# Substitutions in a minibinder against a RelE/ParE family toxin

The target was a type II toxin-antitoxin system RelE/ParE family toxin from Pseudomonadota.

Target sequence: MFRLFVHADAEADLERLWDDKPEAAARIAALLEELEGNQDLLDRLTQHEFGSQSSADFHVSKWQALWKKGKDLWRLKVWALERRNLRYRVVYAFIPGKAHYYVLGIAPRTFDYDPSHELSQRILRAYQTL

Starting minibinder sequence: NEEEEEEEYKELIEQIVEQIKELIKELRRIKSKDEEERRKILDKIDELIELLREVKKSGDPEDLEKYQIILRRLMQ

This is the structural model for those sequences.
Amino acid sequence: MFRLFVHADAEADLERLWDDKPEAAARIAALLEELEGNQDLLDRLTQHEFGSQSSADFHVSKWQALWKKGKDLWRLKVWALERRNLRYRVVYAFIPGKAHYYVLGIAPRTFDYDPSHELSQRILRAYQTL
Amino acid sequence: NEEEEEEEYKELIEQIVEQIKELIKELRRIKSKDEEERRKILDKIDELIELLREVKKSGDPEDLEKYQIILRRLMQ
């Protein structure tokens, strides 16, 4: 069965988001709890371009630069937030041997996903501990 | 006065955020396979998020009592 966990780094990101944009933090936190309770939704988290139409609840995409380097890292955006210009990405990993998802960060849209960026390096270090 | 009204709005915003956080904890705690119960909690969270958004957008002191009544009703 799939499980979803939130890494301490991502919990800190979420706590900062509660202070800055509480409506965004609330929607993201609620989605994470909904996902943990729904095996069919968790199965979608490794389906590139799931939810690409804005009528869906969320959209899943690979982190292409790191995927090409063999890192099973993914991004999720919430369409309800996008419509309100609250543009954040939930960044997570999948560990297939245990069927575990780990949320490793919550990034603003302005994050460019450059692997040399400090946030990318933080996420990679967390990924390597899984 | 204007300072008191700003403080009352901040307190209302904090109350709404606290209620949302409590509902998220409840959603986590029940771990129920009862999708109807989980859906009811998720729906209430959605209503509170919209209320939060409206309160932050408004800032009008004449609306404060209205929002407080809405919050109390949502939490019953």
């Amino acid at each position: 069965m799939f499980r979803l966990f939130v890494h301490a780094d991502a919990e800190a990101d979420l706590e900062r988001l509660w202070d800055d944009k509480p409506e965004a933090a609330a929607r993201i936190a609620a989605l994470l709890e909904e996902l943990e309770g729904n095996q069919d939704l968790l199965d979608r988290l490794t389906q590139h371009e799931f939810g690409s139409q804005s009528s869906a609840d969320f959209h899943v995409s690979k982190w292409q630069a790191l995927w090409k380097k063999g890192k099973d890292l993914w991004r999720l955006k919430v369409w309800a937030l996008e419509r309100r210009n609250l543009r954040y990405r939930v960044v997570y990993a999948f560990i297939p041997g245990k069927a575990h998802y780990y949320v490793l960060g919550i990034a603003p849209r302005t994050f460019d996903y450059d692997p040399s960026h400090e946030l990318s390096q933080r996420i990679l270090r967390a990924y390597q501990t899984l | 006065n204007e300072e008191e009204e700003e403080e009352e709005y901040k307190e209302l915003i904090e109350q709404i955020v606290e209620q949302i956080k409590e509902l998220i904890k409840e959603l986590r705690r029940i771990k129920s396979k009862d999708e109807e119960e989980r859906r009811k909690i998720l729906d209430k969270i959605d209503e509170l998020i919209e209320l939060l958004r409206e309160v932050k957008k408004s800032g009008d002191p004449e609306d404060l009592e209205k929002y407080q009544i809405i919050l109390r009703r949502l939490m019953q």

All structures and outcomes were computed, so they describe the predicted quality of an interface and rest on no experiment.

## Lys21Phe and Arg38Tyr

The first mutant combined Lys21Phe in helix 1 with Arg38Tyr in helix 2 and scored far below the starting design, which remained the reference. Lys21 had rested against target Trp18, and Arg38 had made a hydrogen bond to the backbone of target Glu33. With aromatic rings replacing both flexible, positive side chains, the binder could not be placed reliably, so the loss could not be traced to either substitution.

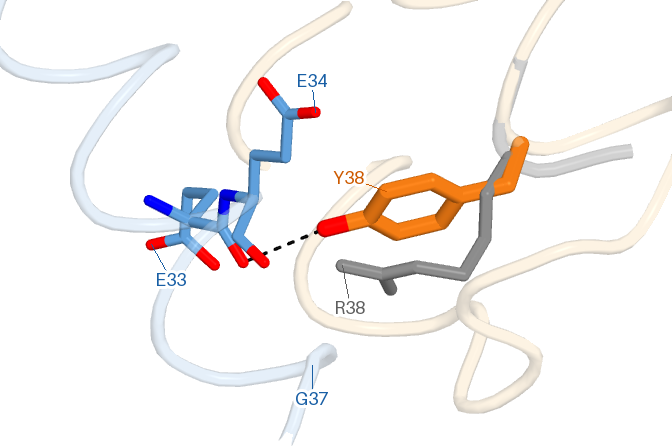
Arg38Tyr near target Glu33, Glu34 and Gly37, with the old side chain gray, the new one orange and target residues blue. The close-ups each come from a single predicted structure, whose polar contacts are dashed; the text follows the consensus of the predictions, so the two can differ.

## Ile45Trp

Ile45Trp, in helix 2, brought a large predicted loss. The isoleucine had only grazed target Ala30, and the tryptophan mutant gave no dependable model of the complex. A light contact need not mean spare room, and the indole ring was probably too bulky for this site.

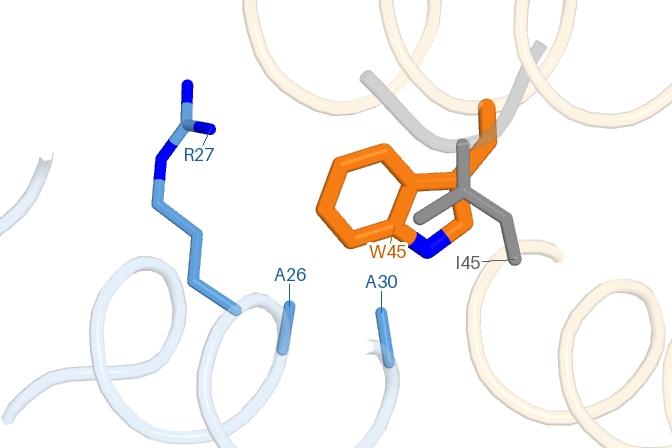
Ile45Trp with target Ala26, Arg27 and Ala30.

## Arg53Glu

With Arg53Glu in helix 2, predicted binding was improved, and this mutant became the reference. Arg53 had lain against target Arg84, bringing like charges together. The glutamate instead formed salt bridges with target Arg27 and Arg84 and leaned on target Glu23, against which binder Lys56 now also settled. Either relief of the repulsion or the new attraction could have accounted for the gain.

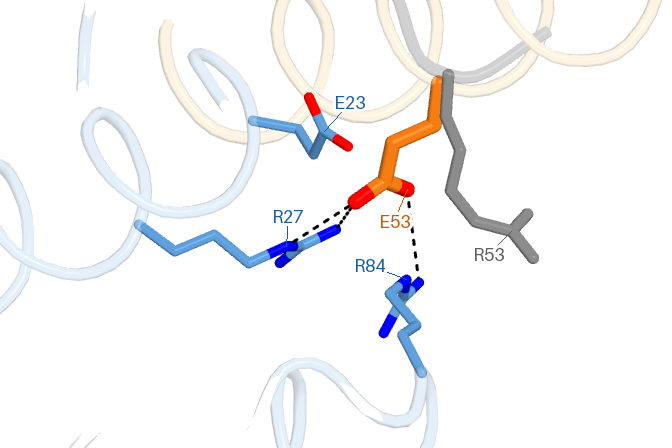
Arg53Glu with target Glu23, Arg27 and Arg84.

## Ile20Pro

The helix 1 substitution Ile20Pro was inferior to the reference by the score. Ile20 had covered target Ala26, whereas proline only brushed that residue and Trp18. Binder Ile49 gained packing against target Glu23 while Lys56 lost it. Proline has a shorter reach and lacks the amide hydrogen used in helical bonding, so it may have both uncovered the alanine and disturbed the helix.

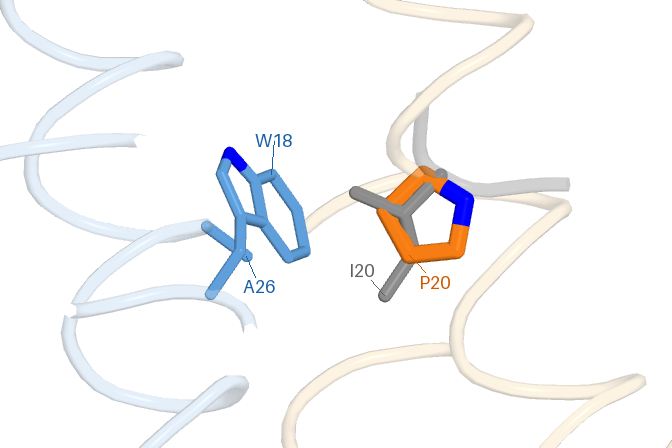
Ile20Pro beside target Trp18 and Ala26.

## Glu53Val

Glu53Val left predicted binding essentially unchanged, and glutamate was retained. Valine still sat against target Glu23 but gave up the contacts with Arg27 and Arg84, and binder Lys56 lost its packing on that glutamate. Since a neutral residue served about as well, the earlier gain probably owed more to removing the arginine than to adding salt bridges.

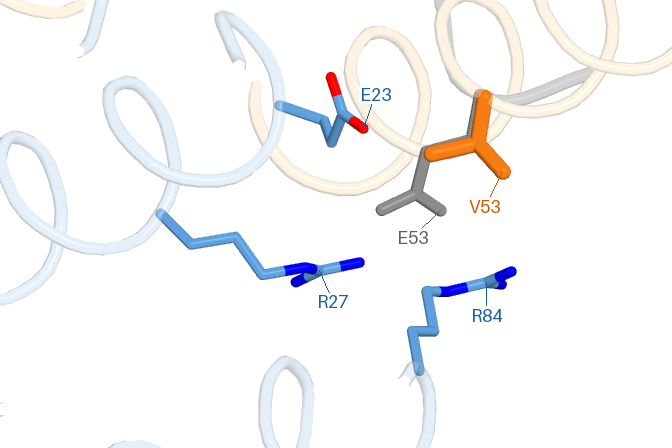
Glu53Val with target Glu23, Arg27 and Arg84.

## Arg38Gln and Lys56Val

Together, Arg38Gln and Lys56Val in helix 2 scored level with the reference and were not adopted. Gln38 lost the hydrogen bond to the target Glu33 backbone, and Val56 reduced a salt bridge with target Glu23 to a glancing contact. Meanwhile, binder Ile24 met target Ala29 and binder Lys31 paired with target Glu36. The lost interactions may have been minor, or offset by these additions.

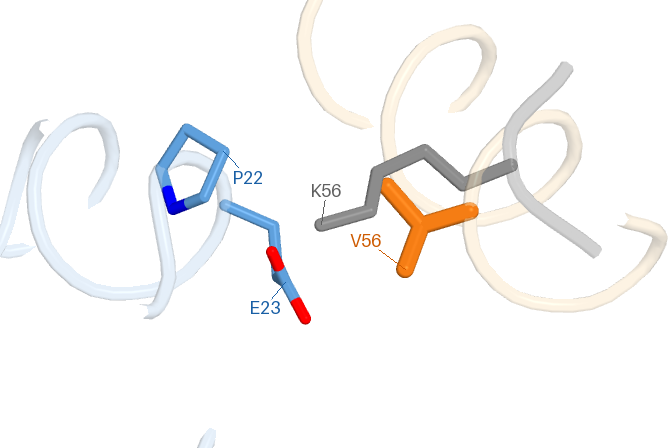
Lys56Val beside target Pro22 and Glu23.

## Leu52Asp

Computed binding went down sharply with Leu52Asp in helix 2. Leucine had fitted against target Pro22 and Glu23, but aspartate scarcely reached Glu23. Binder Glu53 and Lys56 also lost their packing there, as did Ile20 on target Ala26. A short carboxylate was probably a poor replacement for nonpolar bulk, especially beside a target residue of the same charge.

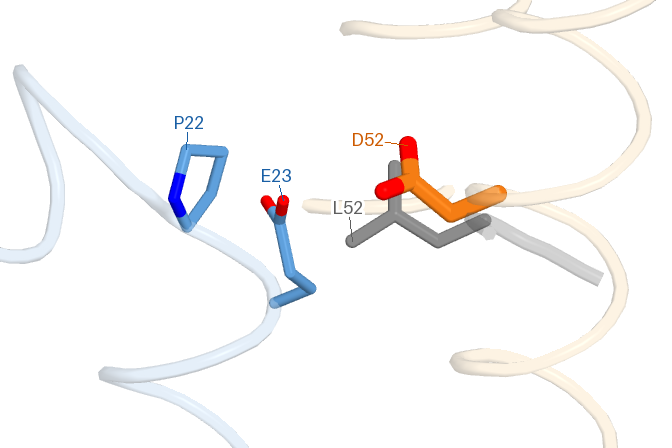
Leu52Asp with target Pro22 and Glu23.

## Arg38Tyr and Lys56His

The mutant carrying Arg38Tyr and Lys56His scored below the reference. Tyr38 skimmed target Glu33 and Glu34 without the arginine's backbone hydrogen bond. His56 lay against target Pro22 and exchanged the salt bridge to Glu23 for a hydrogen bond. Binder Leu27 and Leu42 lost their hold on target Glu33 and Glu34, respectively, and binder Ile24 shifted from target Trp18 to Ala29 and Glu33. Tyr38 had now appeared in two losing mutants, but its own effect was not isolated.

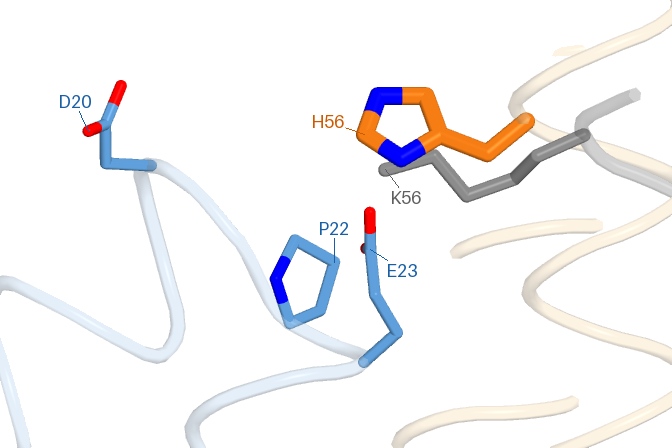
Lys56His near target Asp20, Pro22 and Glu23.

## Leu42Glu

Predicted binding was greatly reduced by Leu42Glu in helix 2. Leucine had lain along target Glu34, and its replacement put a negative charge close to that carboxylate, making repulsion the likely cause. Binder Ile24 again moved from target Trp18 to Ala29 and Glu33. A charged target residue can offer useful nonpolar surface along its carbon chain, which the leucine presumably used.

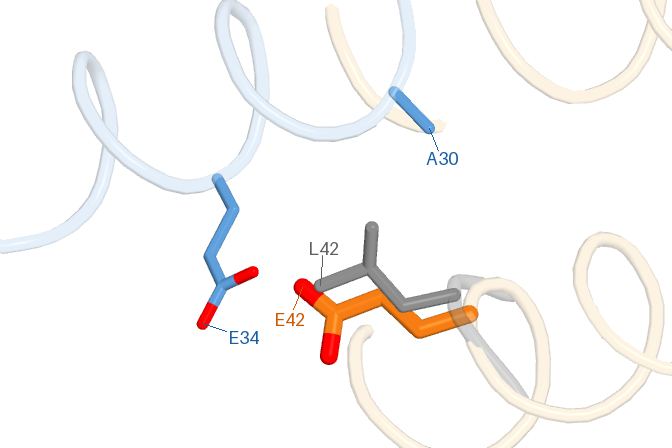
Leu42Glu with target Ala30 and Glu34.

## Leu42Phe and Glu53Arg

Pairing Leu42Phe with the reversion Glu53Arg produced a predicted loss. Phenylalanine kept the leucine's contact with target Glu34. Arg53, however, gave up the salt bridges to target Arg27 and Arg84 and returned a positive charge beside Arg84, while binder Lys56 lost its packing against target Glu23. Arginine had already proved less favorable here on its own, so the reversion could explain the outcome without any penalty from Phe42.

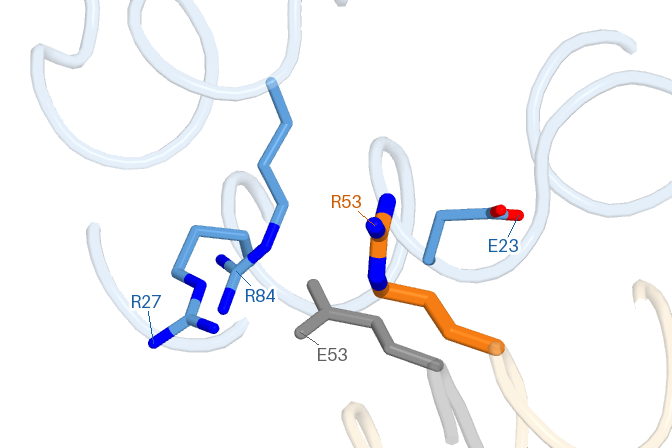
Glu53Arg with target Glu23, Arg27 and Arg84.

## Ser32Glu

The loop substitution Ser32Glu made no appreciable difference to the score and was not kept. Serine had made faint contact with target Gly37, and glutamate made equally faint contact with target Met1, while binder Ile24 gained packing against target Glu33. The position seemed too peripheral for the added charge to matter.

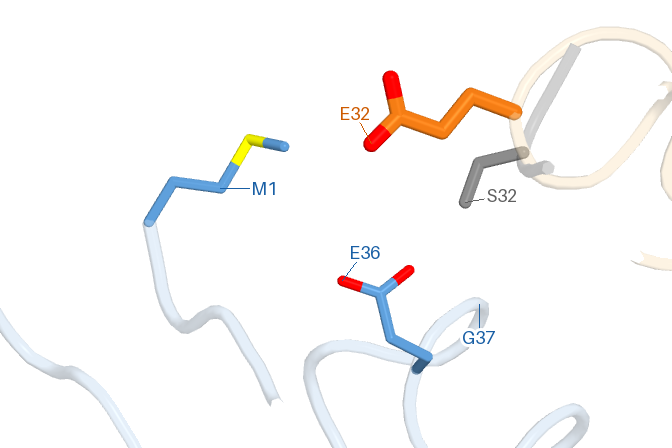
Ser32Glu near target Met1, Glu36 and Gly37.

## Lys56Val and Lys57Asp

With Lys56Val and Lys57Asp in helix 2, computed binding went up, and both joined Glu53 in the new reference. Val56 stayed against target Glu23 without the lysine's salt bridge. Lys57 had lacked a lasting partner, whereas Asp57 formed a salt bridge with target Arg84. Binder Glu53 still touched that arginine but now bridged only to target Arg27, and binder Ile24 traded target Trp18 for Ala29 and Glu33.

Replacing a positive charge with a negative one near Arg84 was a plausible source of the gain, particularly as Val56 had earlier been part of a neutral pair. Neither substitution was tested alone, however, so the gain belonged to the combination.

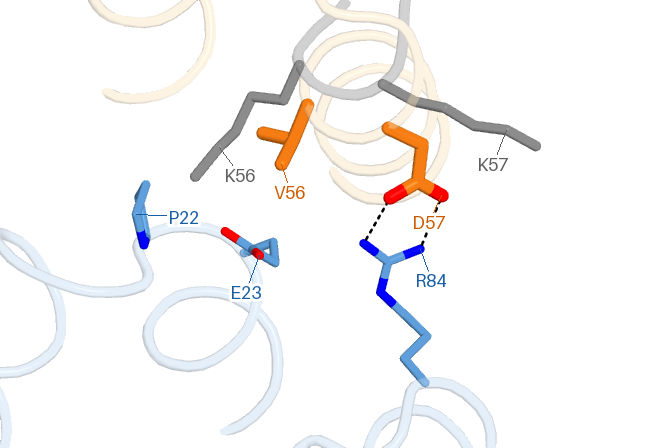
Lys56Val and Lys57Asp with target Pro22, Glu23 and Arg84.

## Ile49His and Glu53Met

The helix 2 combination of Ile49His and Glu53Met was far inferior to the new reference by the score. Ile49 had nestled against target Ala26 and Arg27. Histidine kept the Arg27 contact and made a hydrogen bond to the target Glu23 backbone, but no longer covered Ala26. Met53 remained against target Glu23 and Arg84 while losing the salt bridge to Arg27. The earlier tolerance of Val53 cast suspicion on the polar ring at position 49, although the two effects were not separated.

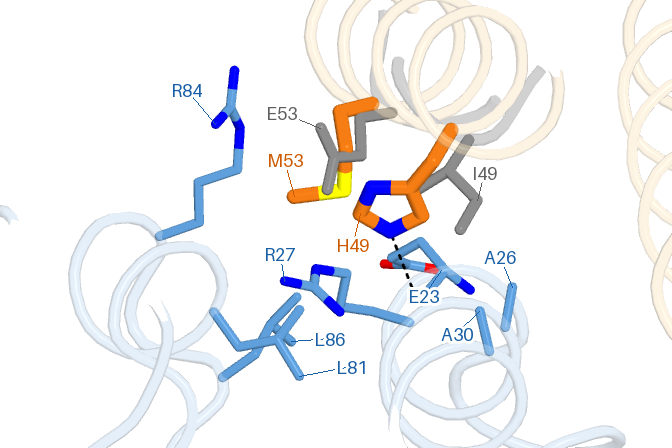
Ile49His and Glu53Met among target residues including Glu23, Ala26, Arg27 and Arg84.

## Arg28Lys

Arg28Lys, in helix 1, scored about the same as the reference, which kept its arginine. Both side chains ran alongside target Glu33 and formed a salt bridge with it. A positive charge on a long, flexible arm apparently sufficed, whichever group carried it.

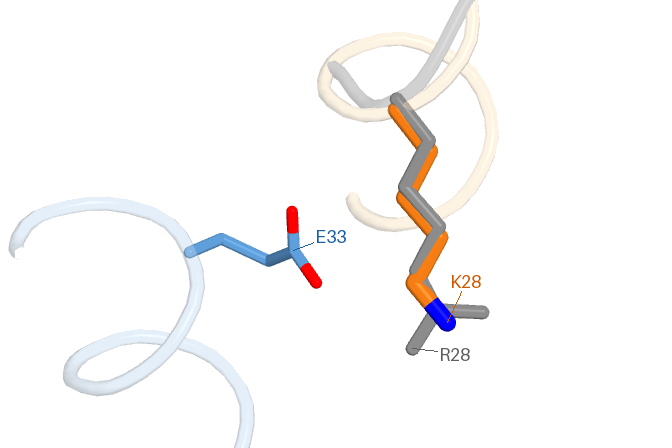
Arg28Lys beside target Glu33.

## Asp46Glu

Neither a predicted gain nor a loss followed from Asp46Glu in helix 2, and aspartate stayed. The salt bridge with target Arg27 survived the extra methylene group, probably because the two side chains were flexible enough to absorb the difference in length.

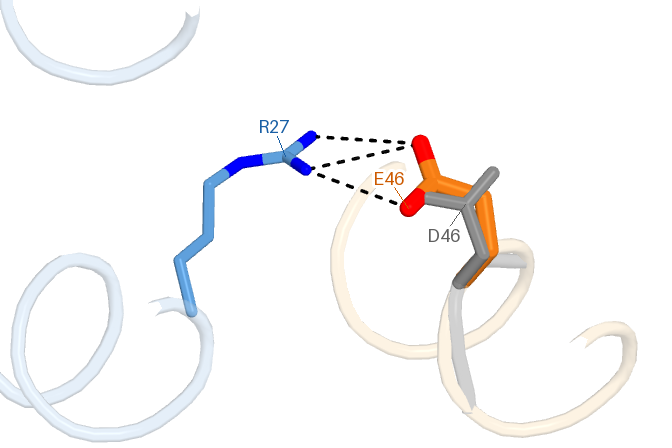
Asp46Glu beside target Arg27.

## Ile24Leu

Computed binding held steady with Ile24Leu in helix 1, which was not carried forward. Leucine preserved the isoleucine's contacts with target Ala29 and Glu33 and also reached Trp18. Either aliphatic shape seemed adequate, and the wider contact brought no evident benefit.

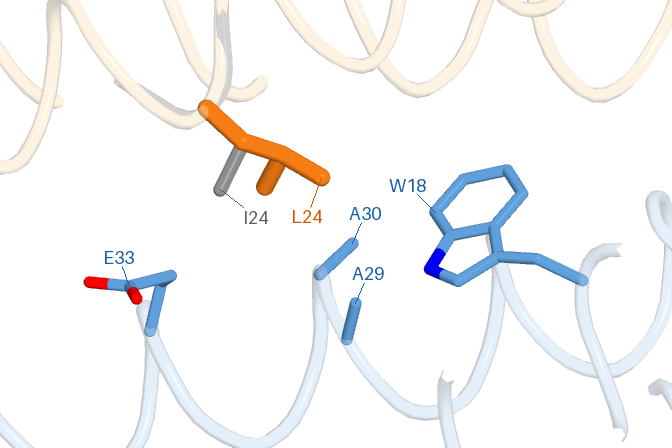
Ile24Leu with target Trp18, Ala29, Ala30 and Glu33.

## Arg29Asn

After Arg29Asn in helix 1, predicted binding was effectively unchanged, and the reference stood. Neither residue engaged the target consistently, which probably explains why losing both length and charge had so little effect.

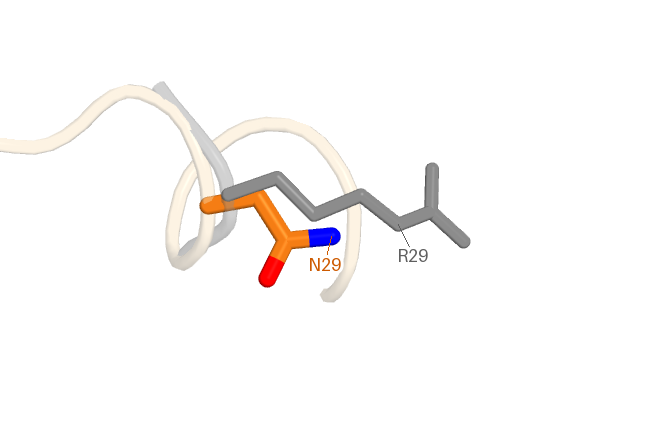
Arg29Asn, with no target residue close enough to be drawn.

## Val17Phe

Val17Phe, in helix 1, scored below the reference. Valine and phenylalanine both rested on target Trp18 and Pro22, so the contacts did not explain the loss. The larger ring may simply have fitted less comfortably.

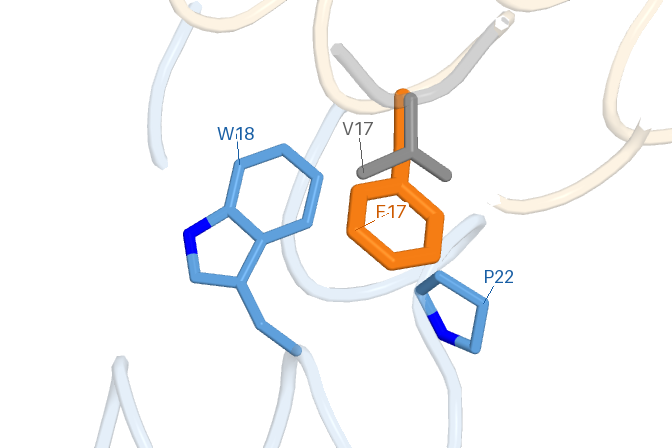
Val17Phe with target Trp18 and Pro22.

## Arg53Glu, Lys56Val and Lys57Asp together

The best design overall carried Arg53Glu, Lys56Val and Lys57Asp. It scored far above the starting design, and its interface was predicted with confidence.

Final minibinder sequence: NEEEEEEEYKELIEQIVEQIKELIKELRRIKSKDEEERRKILDKIDELIELLEEVVDSGDPEDLEKYQIILRRLMQ

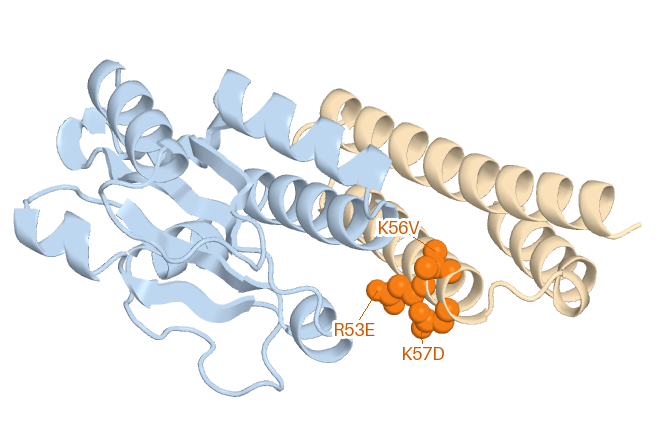
The whole final complex, with the target pale blue, the binder pale orange and side chains that differ from the start as orange spheres.

## What the predictions favored against this target

The predictions favored aliphatic side chains of moderate size along the target's helical surface. On binder helix 1, Val17 met target Trp18 and Pro22, Ile20 covered Ala26, and isoleucine or leucine at position 24 met Ala29 and Glu33. On helix 2, Leu42 lay against target Glu34, Ile49 against Ala26 and Arg27, and Leu52 and Val56 against Glu23.

Around these residues, the preferred charges complemented the target's. Acidic binder residues at positions 46, 53 and 57 faced target Arg27 and Arg84. Either acid served at 46, and at 53 avoiding a positive charge appeared to matter most. Toward the other end of the site, arginine or lysine at binder position 28 paired with target Glu33. Binder Arg38 bonded to that glutamate's backbone, Arg39 bridged to target Glu34 and Lys21 rested on target Trp18, although none of these three was varied alone. Positions 29 and 32 tolerated the changes tried.

The predictions argued against acids at binder positions 42 and 52, arginine at 53, proline at 20, tryptophan at 45 and phenylalanine at 17. Phe21, Tyr38, His49 and His56 also warranted caution, though they were seen only in losing pairs, as were Phe42 and Met53. Overall, computed binding was best when the aliphatic contacts were preserved and the part of helix 2 facing target Arg84 was cleared of positive charge.